# How a Two-Helix Minibinder Meets a DUF2203 Domain-Containing Protein

Target, a DUF2203 domain-containing protein from Cyanobacteriota (possibly one domain of it): MSDHQNSSPDHDDFDLGAAIFELESAIARLKERYHQVETDKHRQQELETEKKELEKQLKRNPQNSLKSEIQLINQQLEEIEVRLESELFKWSSLKEPFWQIIRFGGVGIIIGWILKTLTL
Starting design, a 70-residue minibinder: NPPKYSKEELIEMIKFDKKLTSQIVKILGYLLKKAKNKNPELAKLIIKVIKYQKKETRDYVKKLIKELNQ

Here is the predicted structure of the unmutated complex.
Amino acid sequence: MSDHQNSSPDHDDFDLGAAIFELESAIARLKERYHQVETDKHRQQELETEKKELEKQLKRNPQNSLKSEIQLINQQLEEIEVRLESELFKWSSLKEPFWQIIRFGGVGIIIGWILKTLTL
Amino acid sequence: NPPKYSKEELIEMIKFDKKLTSQIVKILGYLLKKAKNKNPELAKLIIKVIKYQKKETRDYVKKLIKELNQ
């Protein structure tokens, strides 16, 4: 005889597959944002280093070709700065997104292992 | 000289962390109910992961709120 229930919170209505899909999607978005920022920051460092070297060469031997190269680098740096500033929800420090990727990604792996253990 | 987070970034980081942790805790709560009668050692692990994730979120959100209020 099935009683009319004051059921406890009903875990049978819980869609585990949808919840896992949403979790995986959120982790993928975080990873992509981290990768985009890391790539732009790495490129920015490369360009700043190249610029400083060219500025040293310009002091020793002033040439219009060196000035043109430095000007192109400044243009590329400006483009990178615009990208880093223009993204809604951008993560401008690499340490914070990296830790979140490890924390949530690690828990995702543990959830996968738990699921395997329970279904076997 | 790393760039600072904007206030909009800090707010979205807080929202994202809380939302994702809520989803993880819901998943782990479901798995805990399934594990209790089958595998008590697994249930202990699930409880530890829930506690870990809640603590990490609390600490991280507290840090972000402190930065937001500067």
């Amino acid at each position: 005889m099935s009683d009319h229930q004051n059921s406890s919170p009903d875990h049978d209505d819980f869609d585990l597959g949808a919840a896992i899909f949403e979790l995986e999607s959120a982790i993928a978005r975080l990873k992509e944002r981290y990768h985009q920022v890391e790539t732009d920051k790495h490129r920015q460092q490369e360009l700043e280093t190249e610029k400083k070297e060219l500025e040293k060469q310009l002091k020793r031997n002033p040439q219009n070709s060196l000035k043109s190269e430095i000007q192109l680098i400044n243009q590329q740096l400006e483009e990178i700065e615009v990208r880093l500033e223009s993204e809604l929800f951008k993560w401008s420090s690499l340490k914070e997104p990296f830790w979140q990727i490890i924390r949530f990604g690690g828990v995702g792996i543990i959830i996968g292992w738990i699921l395997k253990t329970l279904t076997l | 000289n790393p760039p600072k987070y904007s206030k909009e970034e800090l707010i979205e980081m807080i929202k994202f962390d809380k939302k994702l942790t809520s989803q993880i805790v819901k998943i782990l709560g479901y798995l805990l109910k399934k594990a209790k009668n089958k595998n008590p050692e697994l249930a202990k692990l699930i409880i530890k992961v829930i506690k870990y994730q809640k603590k990490e979120t609390r600490d991280y959100v507290k840090k972000l709120i402190k930065e937001l209020n500067q």

The site is mostly helical. One stretch of the target, Leu16 to Leu30, offers a greasy face of Leu, Ala, Ile and Phe side chains, with Glu22 among them. A second stretch, Leu94 to Leu118, adds Phe104, Val107, Ile111, Ile114 and Leu118, along with the charged residues Glu96 and Arg103. A loop from Phe89 to Ser93 borders the site, and Phe14 lies in another loop. The binder covers this surface with two helices and a short leading loop.

Everything said here about structure or binding is computed by a model; none of it has been measured. In each round, one or two edits are made to the parent, meaning the best design so far, and an edited design becomes the new parent only if it is predicted to bind better.

1. What happens when Lys33 on the binder's helix 1, which only grazes the target's Pro9 and His11, becomes Gln (K33Q)? Predicted affinity is essentially unchanged, and the parent stays. Gln33 rests against His11, while the binder's Gln23 loses its hydrogen bond to the target's Glu22. A likely reason is that this position sits at the margin, where swapping a charged side chain for a neutral polar one matters little.

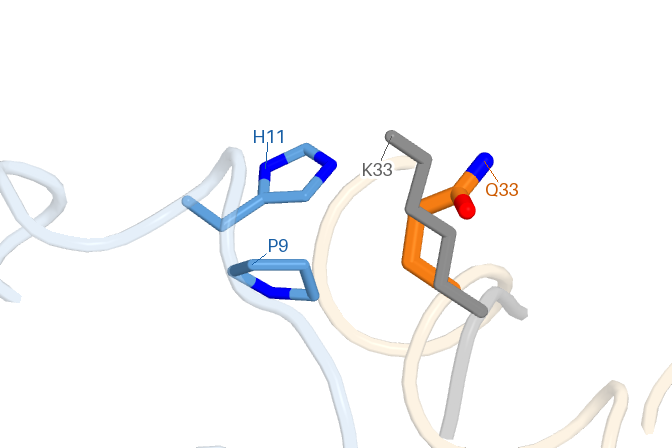
Close-up of K33Q with the target's Pro9 and His11; the old side chain is gray, the new one orange and the target's residues blue. Throughout, dashed lines are the polar contacts of just the one model drawn; only those that persist from model to model count as bonds in the text.

2. Tyr30, also on helix 1, lies against the target's Phe14 and Leu16. Can Ile do its job (Y30I)? By the model, the edited design is less likely to bind, so the parent is kept. The model does not place Ile30 reliably, so its new contacts cannot be read. Perhaps Ile, smaller and without an aromatic ring, fills the space beside Phe14 and Leu16 less well.

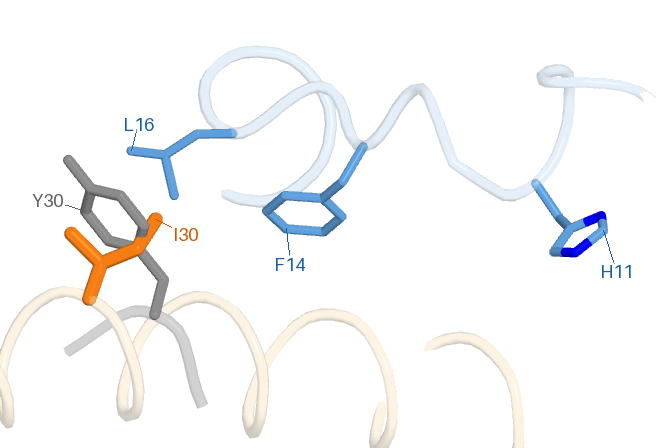
Close-up of Y30I with the target's His11, Phe14 and Leu16.

3. Does it matter which positive side chain sits at position 26 of helix 1, where Lys26 makes only slight contact with the target's Phe14? The edit is K26R. Predicted binding comes out level with the parent, which remains in place. Arg26 now lies against Phe14, but Gln23 again loses its hydrogen bond to the target's Glu22. The charge is the same and the contact is peripheral, which probably explains the small effect.

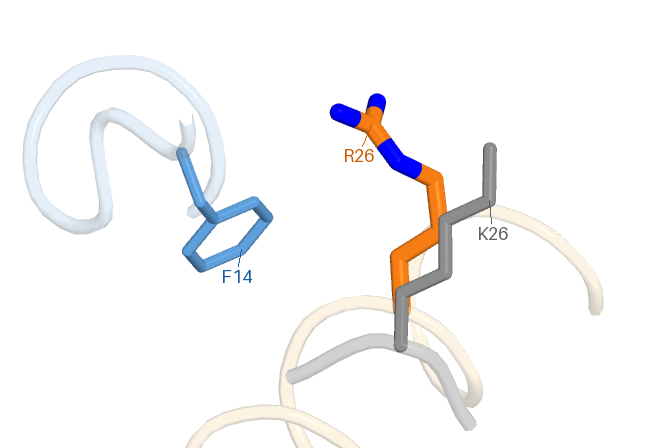
Close-up of K26R with the target's Phe14.

4. Two helix 1 edits come together here: Q23K, at a residue hydrogen-bonded to the target's Glu22, and L28G, at a residue resting on the target's Ile111. How does the pair fare? Predicted binding is weaker, and neither edit is carried forward. Neither new residue is placed with confidence. Gly has no side chain to cover Ile111, which may contribute, but the pair was not separated, so the loss cannot be pinned on one edit.

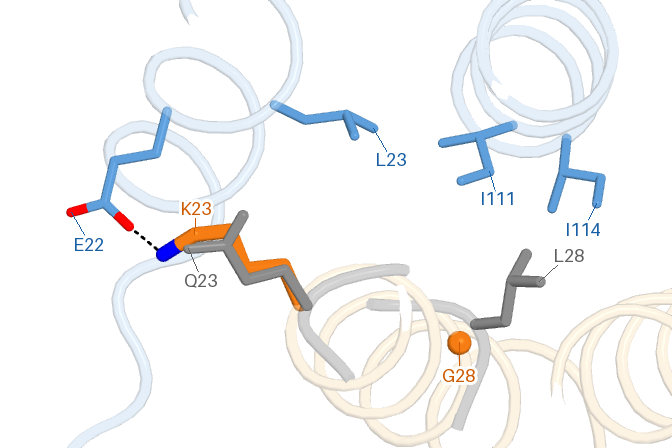
Close-up of Q23K and L28G with the target's Glu22, Leu23, Ile111 and Ile114.

5. Near the end of helix 1, the small Ala35 touches the target's Leu118. Would a large aromatic serve there instead (A35Y)? Predicted affinity decreases, and the parent stands. Where Tyr35 would settle is uncertain in the model. One plausible reading is that the space beside Leu118 suits a small side chain and has little room for a ring.

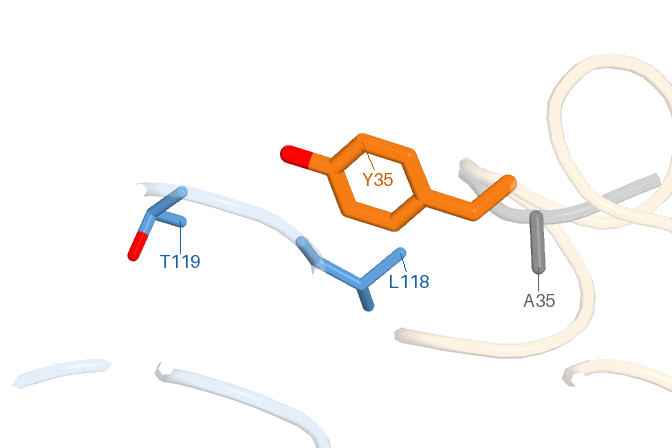
Close-up of A35Y with the target's Leu118 and Thr119.

6. What if T21M on helix 1 and T57E on helix 2 are made at once? Thr21 just brushes the target's Arg103 and Phe104, and Thr57 hydrogen-bonds to Arg103. The model sees no real difference from the parent, which is retained. Met21 and Glu57 both make only light contact. Elsewhere, the binder's Lys4 gains contact with Ser93 and its Glu9 side chain a hydrogen bond to the backbone of Lys90, while Leu20 loses contact with Leu23 and Tyr60 its hydrogen bond to Glu96. These gains and losses may roughly cancel, though the separate effect of each edit is unknown.

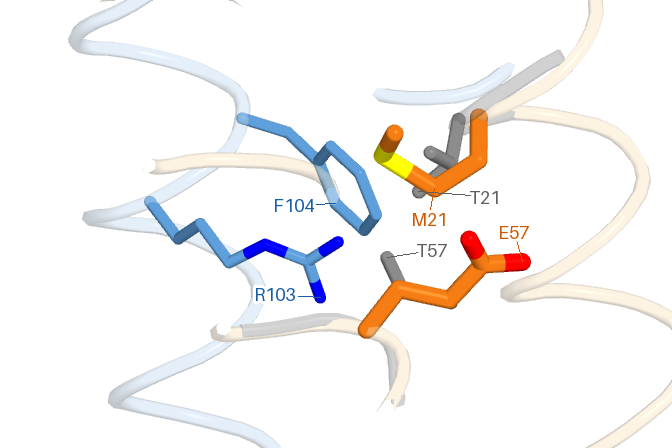
Close-up of T21M and T57E with the target's Arg103 and Phe104.

7. Leu42, early in helix 2, nestles among the target's Trp113, Ile114, Thr117 and Leu118. Is Phe, also greasy but larger, a fair substitute (L42F)? The edited design is less likely to bind, by the model, and the parent remains. The pose of Phe42 is not dependable. Since both side chains are hydrophobic, the likelier problem is size or shape.

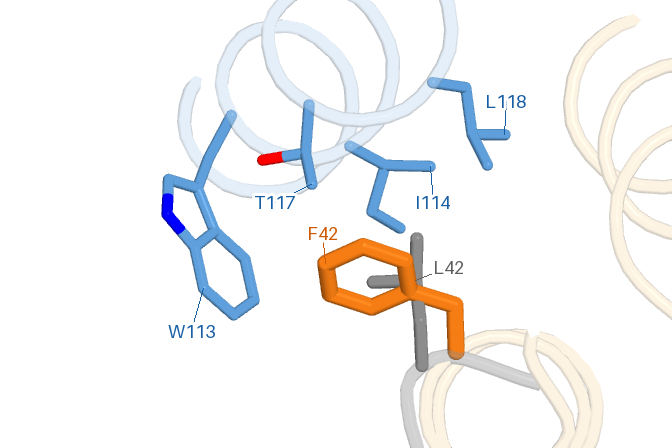
Close-up of L42F with the target's Trp113, Ile114, Thr117 and Leu118.

8. Toward the end of helix 2, Tyr60 hydrogen-bonds to the target's Glu96 and lies against Glu96 and Gln100. What changes if only its hydroxyl is removed (Y60F)? Predicted affinity increases, and Y60F joins the parent. Phe60 keeps its contacts with Glu96 and Gln100 but gives up the hydrogen bond. The binder's Tyr5 and Met13 now reach the target's Pro97, and Asp17 gains a hydrogen bond to Gln100. It may be that the ring matters more here than the hydroxyl.

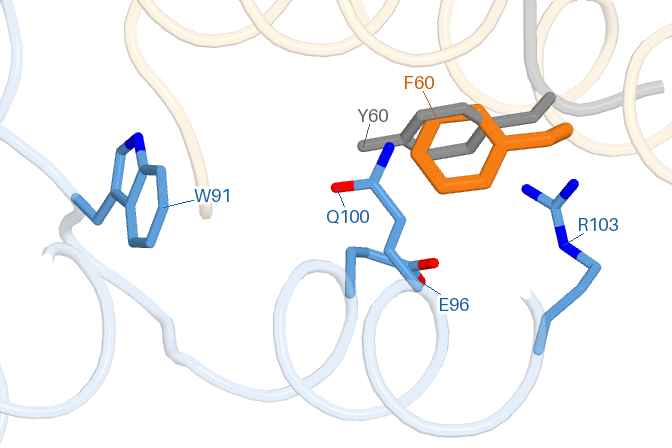
Close-up of Y60F with the target's Trp91, Glu96, Gln100 and Arg103.

9. In the binder's leading loop, Lys4 forms a hydrogen bond through its backbone to the target's Ser92 and rests on Ser93. Does Arg do better (K4R)? Predicted binding holds steady, so the parent keeps Lys4. Arg4 retains the backbone hydrogen bond and adds a salt bridge with the target's Glu96, while the binder's Tyr5 loses its contact with Pro97. The new charge pairing may be offset by that loss.

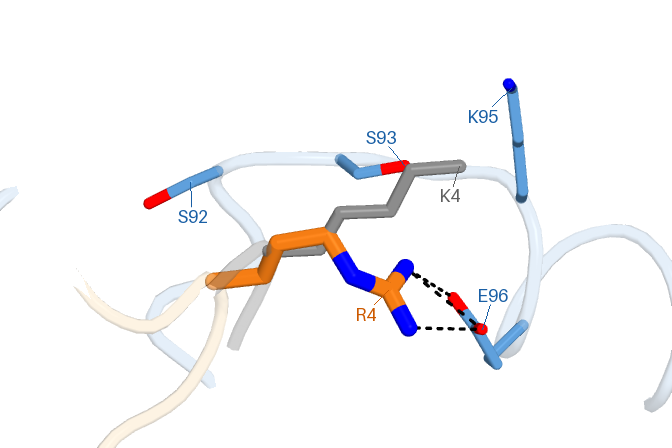
Close-up of K4R with the target's Ser92, Ser93, Lys95 and Glu96.

10. How does the middle of helix 1 respond to L20T together with I27W? Leu20 packs against the target's Leu23, Ala26 and Phe104, and Ile27 against Ala19, Ile20, Leu23 and Ile111. Predicted affinity drops sharply, and both edits are dropped. Neither new side chain has a trustworthy position. One edit puts a smaller, more polar residue in a greasy region and the other a much bulkier one; either could do harm, and the round does not say which does more.

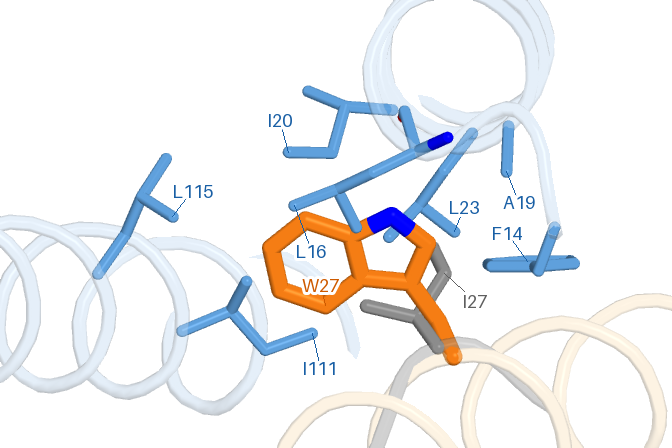
Close-up of I27W, with the variant laid onto the earlier design's pose, and the target's Phe14, Leu16, Ala19, Ile20, Leu23, Ile111 and Leu115.

11. Leu31 on helix 1 sits against the target's Ile114 and Leu118. Could a larger greasy side chain cover more (L31F)? It does cover more, yet predicted binding is weaker, and the parent is unchanged. Phe31 touches Leu16, Ile111, Ile114, Leu115 and Leu118, while the binder's Tyr5 loses Pro97 and Leu28 loses Ile111. The added bulk perhaps disturbs the fit nearby; the count of neighbors alone does not explain the result.

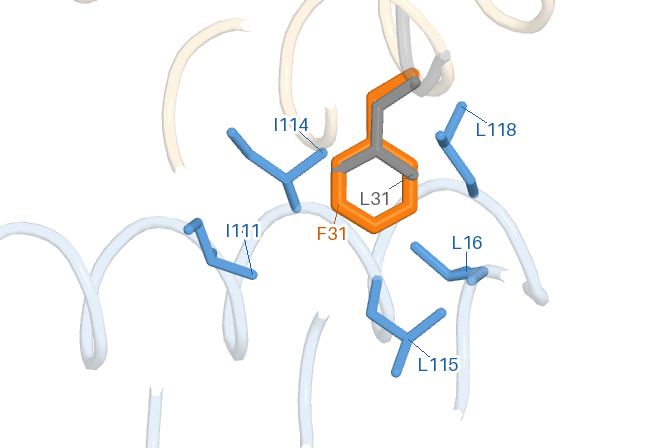
Close-up of L31F with the target's Leu16, Ile111, Ile114, Leu115 and Leu118.

12. On helix 2, Ile46 rests on the target's Ile114. What does the model make of Tyr in its place (I46Y)? It is much less likely to bind, by the model, and the parent stays as it was. No reliable placement emerges for Tyr46. A larger side chain with a polar hydroxyl probably fits poorly against this greasy surface.

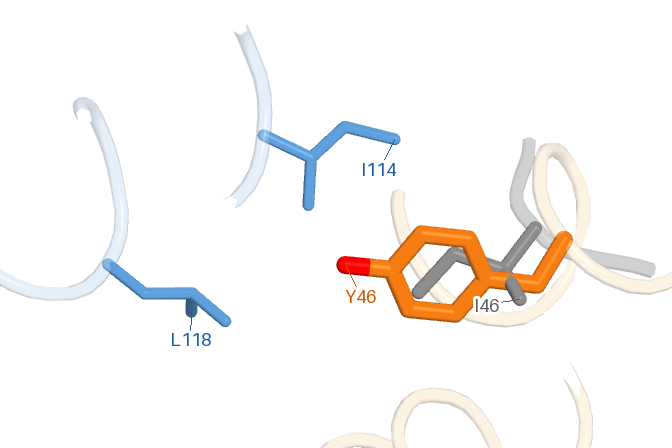
Close-up of I46Y with the target's Ile114 and Leu118.

13. Farther along helix 2, Gln53 leans on the target's Phe104, close to Arg103. What does exchanging its neutral amide for an acid do (Q53E)? Predicted binding is stronger, and the parent now carries Glu53 as well as Phe60. Glu53 forms a salt bridge with Arg103 and rests on Val107, and the binder's Lys4 gains a salt bridge with Glu96. Pairing opposite charges at Arg103 is a reasonable explanation.

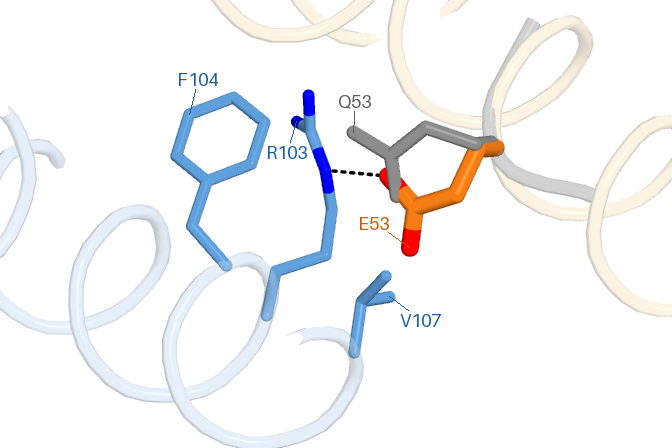
Close-up of Q53E with the target's Arg103, Phe104 and Val107.

14. Two helix 1 edits are made together: E9T, where Glu9 lies on the target's Trp91, and Q23L, where Gln23 has only slight contact with Glu22 and Leu23. Where does that leave the design? Predicted affinity increases, and both edits enter the parent. The Thr9 side chain hydrogen-bonds to the backbone of Lys90 and touches Phe89; Leu23 packs against the target's Ala19, Glu22 and Leu23. A greasy residue at position 23 plausibly suits its greasy neighbors, but the two edits were not tested apart, so the credit is shared.

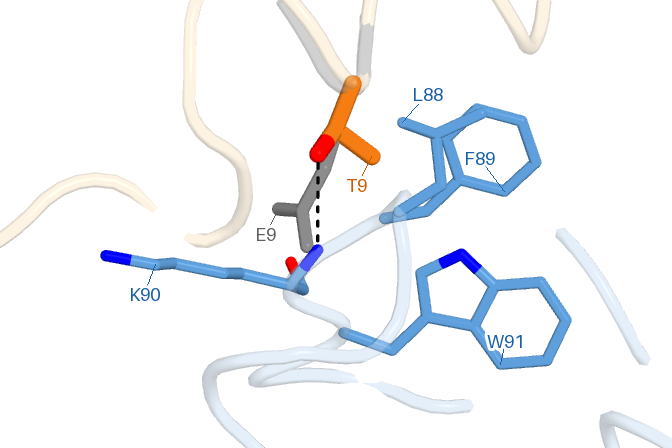
Close-up of E9T with the target's Leu88, Phe89, Lys90 and Trp91.

15. Tyr30 still lies against the target's Phe14 and Leu16. What if a small, negatively charged residue takes its place (Y30D)? Predicted affinity falls steeply, and the parent keeps Tyr30. Asp30 has no lasting contact with the target. The binder's Ile27 gains Leu16, but Lys4 loses its backbone hydrogen bonds to Ser92 and its contact with Ser93. A charged side chain is likely a poor replacement for an aromatic one beside Phe14 and Leu16.

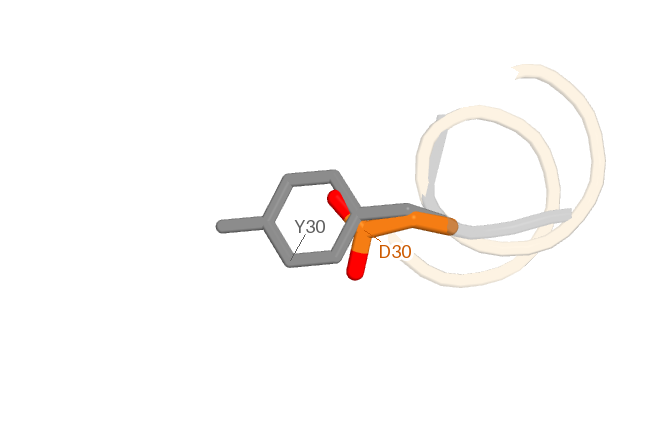
Close-up of Y30D, with the old binder laid onto the new pose; no target residue is close enough to be drawn.

16. What follows from pairing K38L, at a helix 1 residue with no lasting target contact, with E53Q, which removes the acid that bridges to the target's Arg103 and rests on Val107? Predicted binding is weaker, and the parent is kept. Leu38 also finds no stable partner on the target, while Gln53 still lies against Arg103 and Val107 without the salt bridge. Losing that charge pair could contribute, but this pairing alone cannot show which edit is responsible.

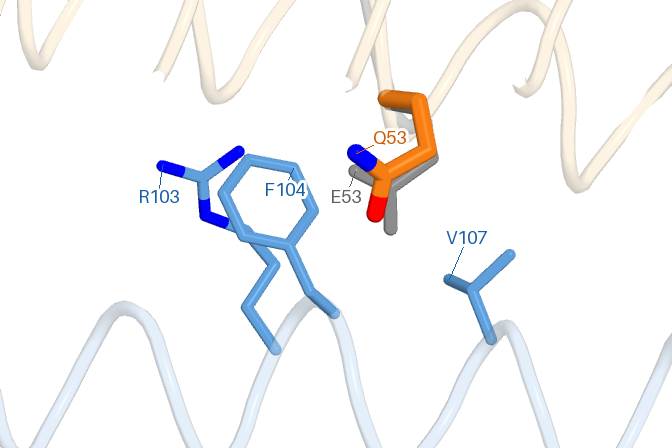
Close-up of E53Q with the target's Arg103, Phe104 and Val107.

17. And if E53Q is made by itself, giving up the salt bridge with the target's Arg103 while Lys38 stays? Predicted affinity barely moves, and the parent remains. Gln53 again rests on Arg103 and Val107. In this parent, those remaining contacts may be enough to make up for the lost charge pair. The weaker prediction for the double edit therefore seems to depend on K38L, alone or in combination, and the target contacts do not explain why.

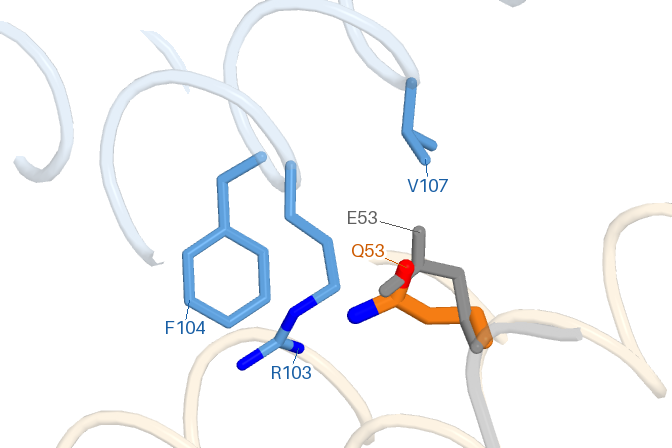
Close-up of E53Q alone with the target's Arg103, Phe104 and Val107.

The best design overall is the parent from round 14, carrying Y60F, Q53E, E9T and Q23L. Its predicted affinity is far higher than the starting design's, and the model is confident of its interface.

Final design: NPPKYSKETLIEMIKFDKKLTSLIVKILGYLLKKAKNKNPELAKLIIKVIKYEKKETRDFVKKLIKELNQ

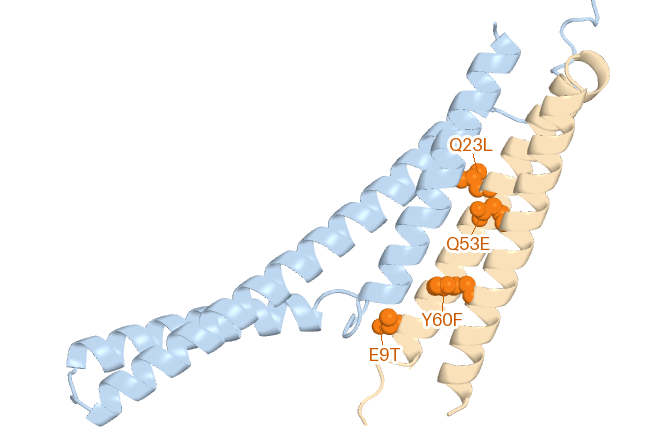
The whole final complex, with the target in pale blue, the binder in pale orange and the side chains that differ from the start shown as orange spheres.

What does this target want from a binder? Above all, the predictions favor a well-fitted greasy core. On helix 1, Phe16, Leu20, Ile24, Ile27, Leu28 and Leu31 face the target's hydrophobic helices; on helix 2, Leu42, Ile46 and Val49 do the same. Size matters as much as greasiness: Phe is predicted to be worse than Leu at positions 31 and 42, and Tyr much worse than Ile at 46. Position 35 favors Ala over Tyr. The paired edits at 20 and 27, and at 23 and 28, also warn against disturbing this core, without settling which change does the damage.

Aromatic side chains belong at particular places. Position 30 favors Tyr over both Ile and Asp beside the target's Phe14 and Leu16, and position 60 favors Phe over Tyr near Glu96 and Gln100.

Around the core, charges should complement the target. Asp17 pairs with Arg103, and Lys4 and Lys63 pair with Glu96. Glu53 also pairs with Arg103, but its value depends on context: gaining it helped in one parent, while losing it hardly mattered in a later one. The binder's Glu67 sits near the target's Glu96, a like-charge contact that might be worth relieving, though no round tests it. Thr9 and Leu23 are favored as a pair, with their separate shares unknown.

The edges are more forgiving. Gln at 33, Arg at 26 and Arg at 4 are all predicted to be about as good as the Lys they replace. What the predictions advise against is extra bulk within the core, a charge in place of Tyr30, and the assumption that a residue without target contact, such as Lys38, can be changed freely.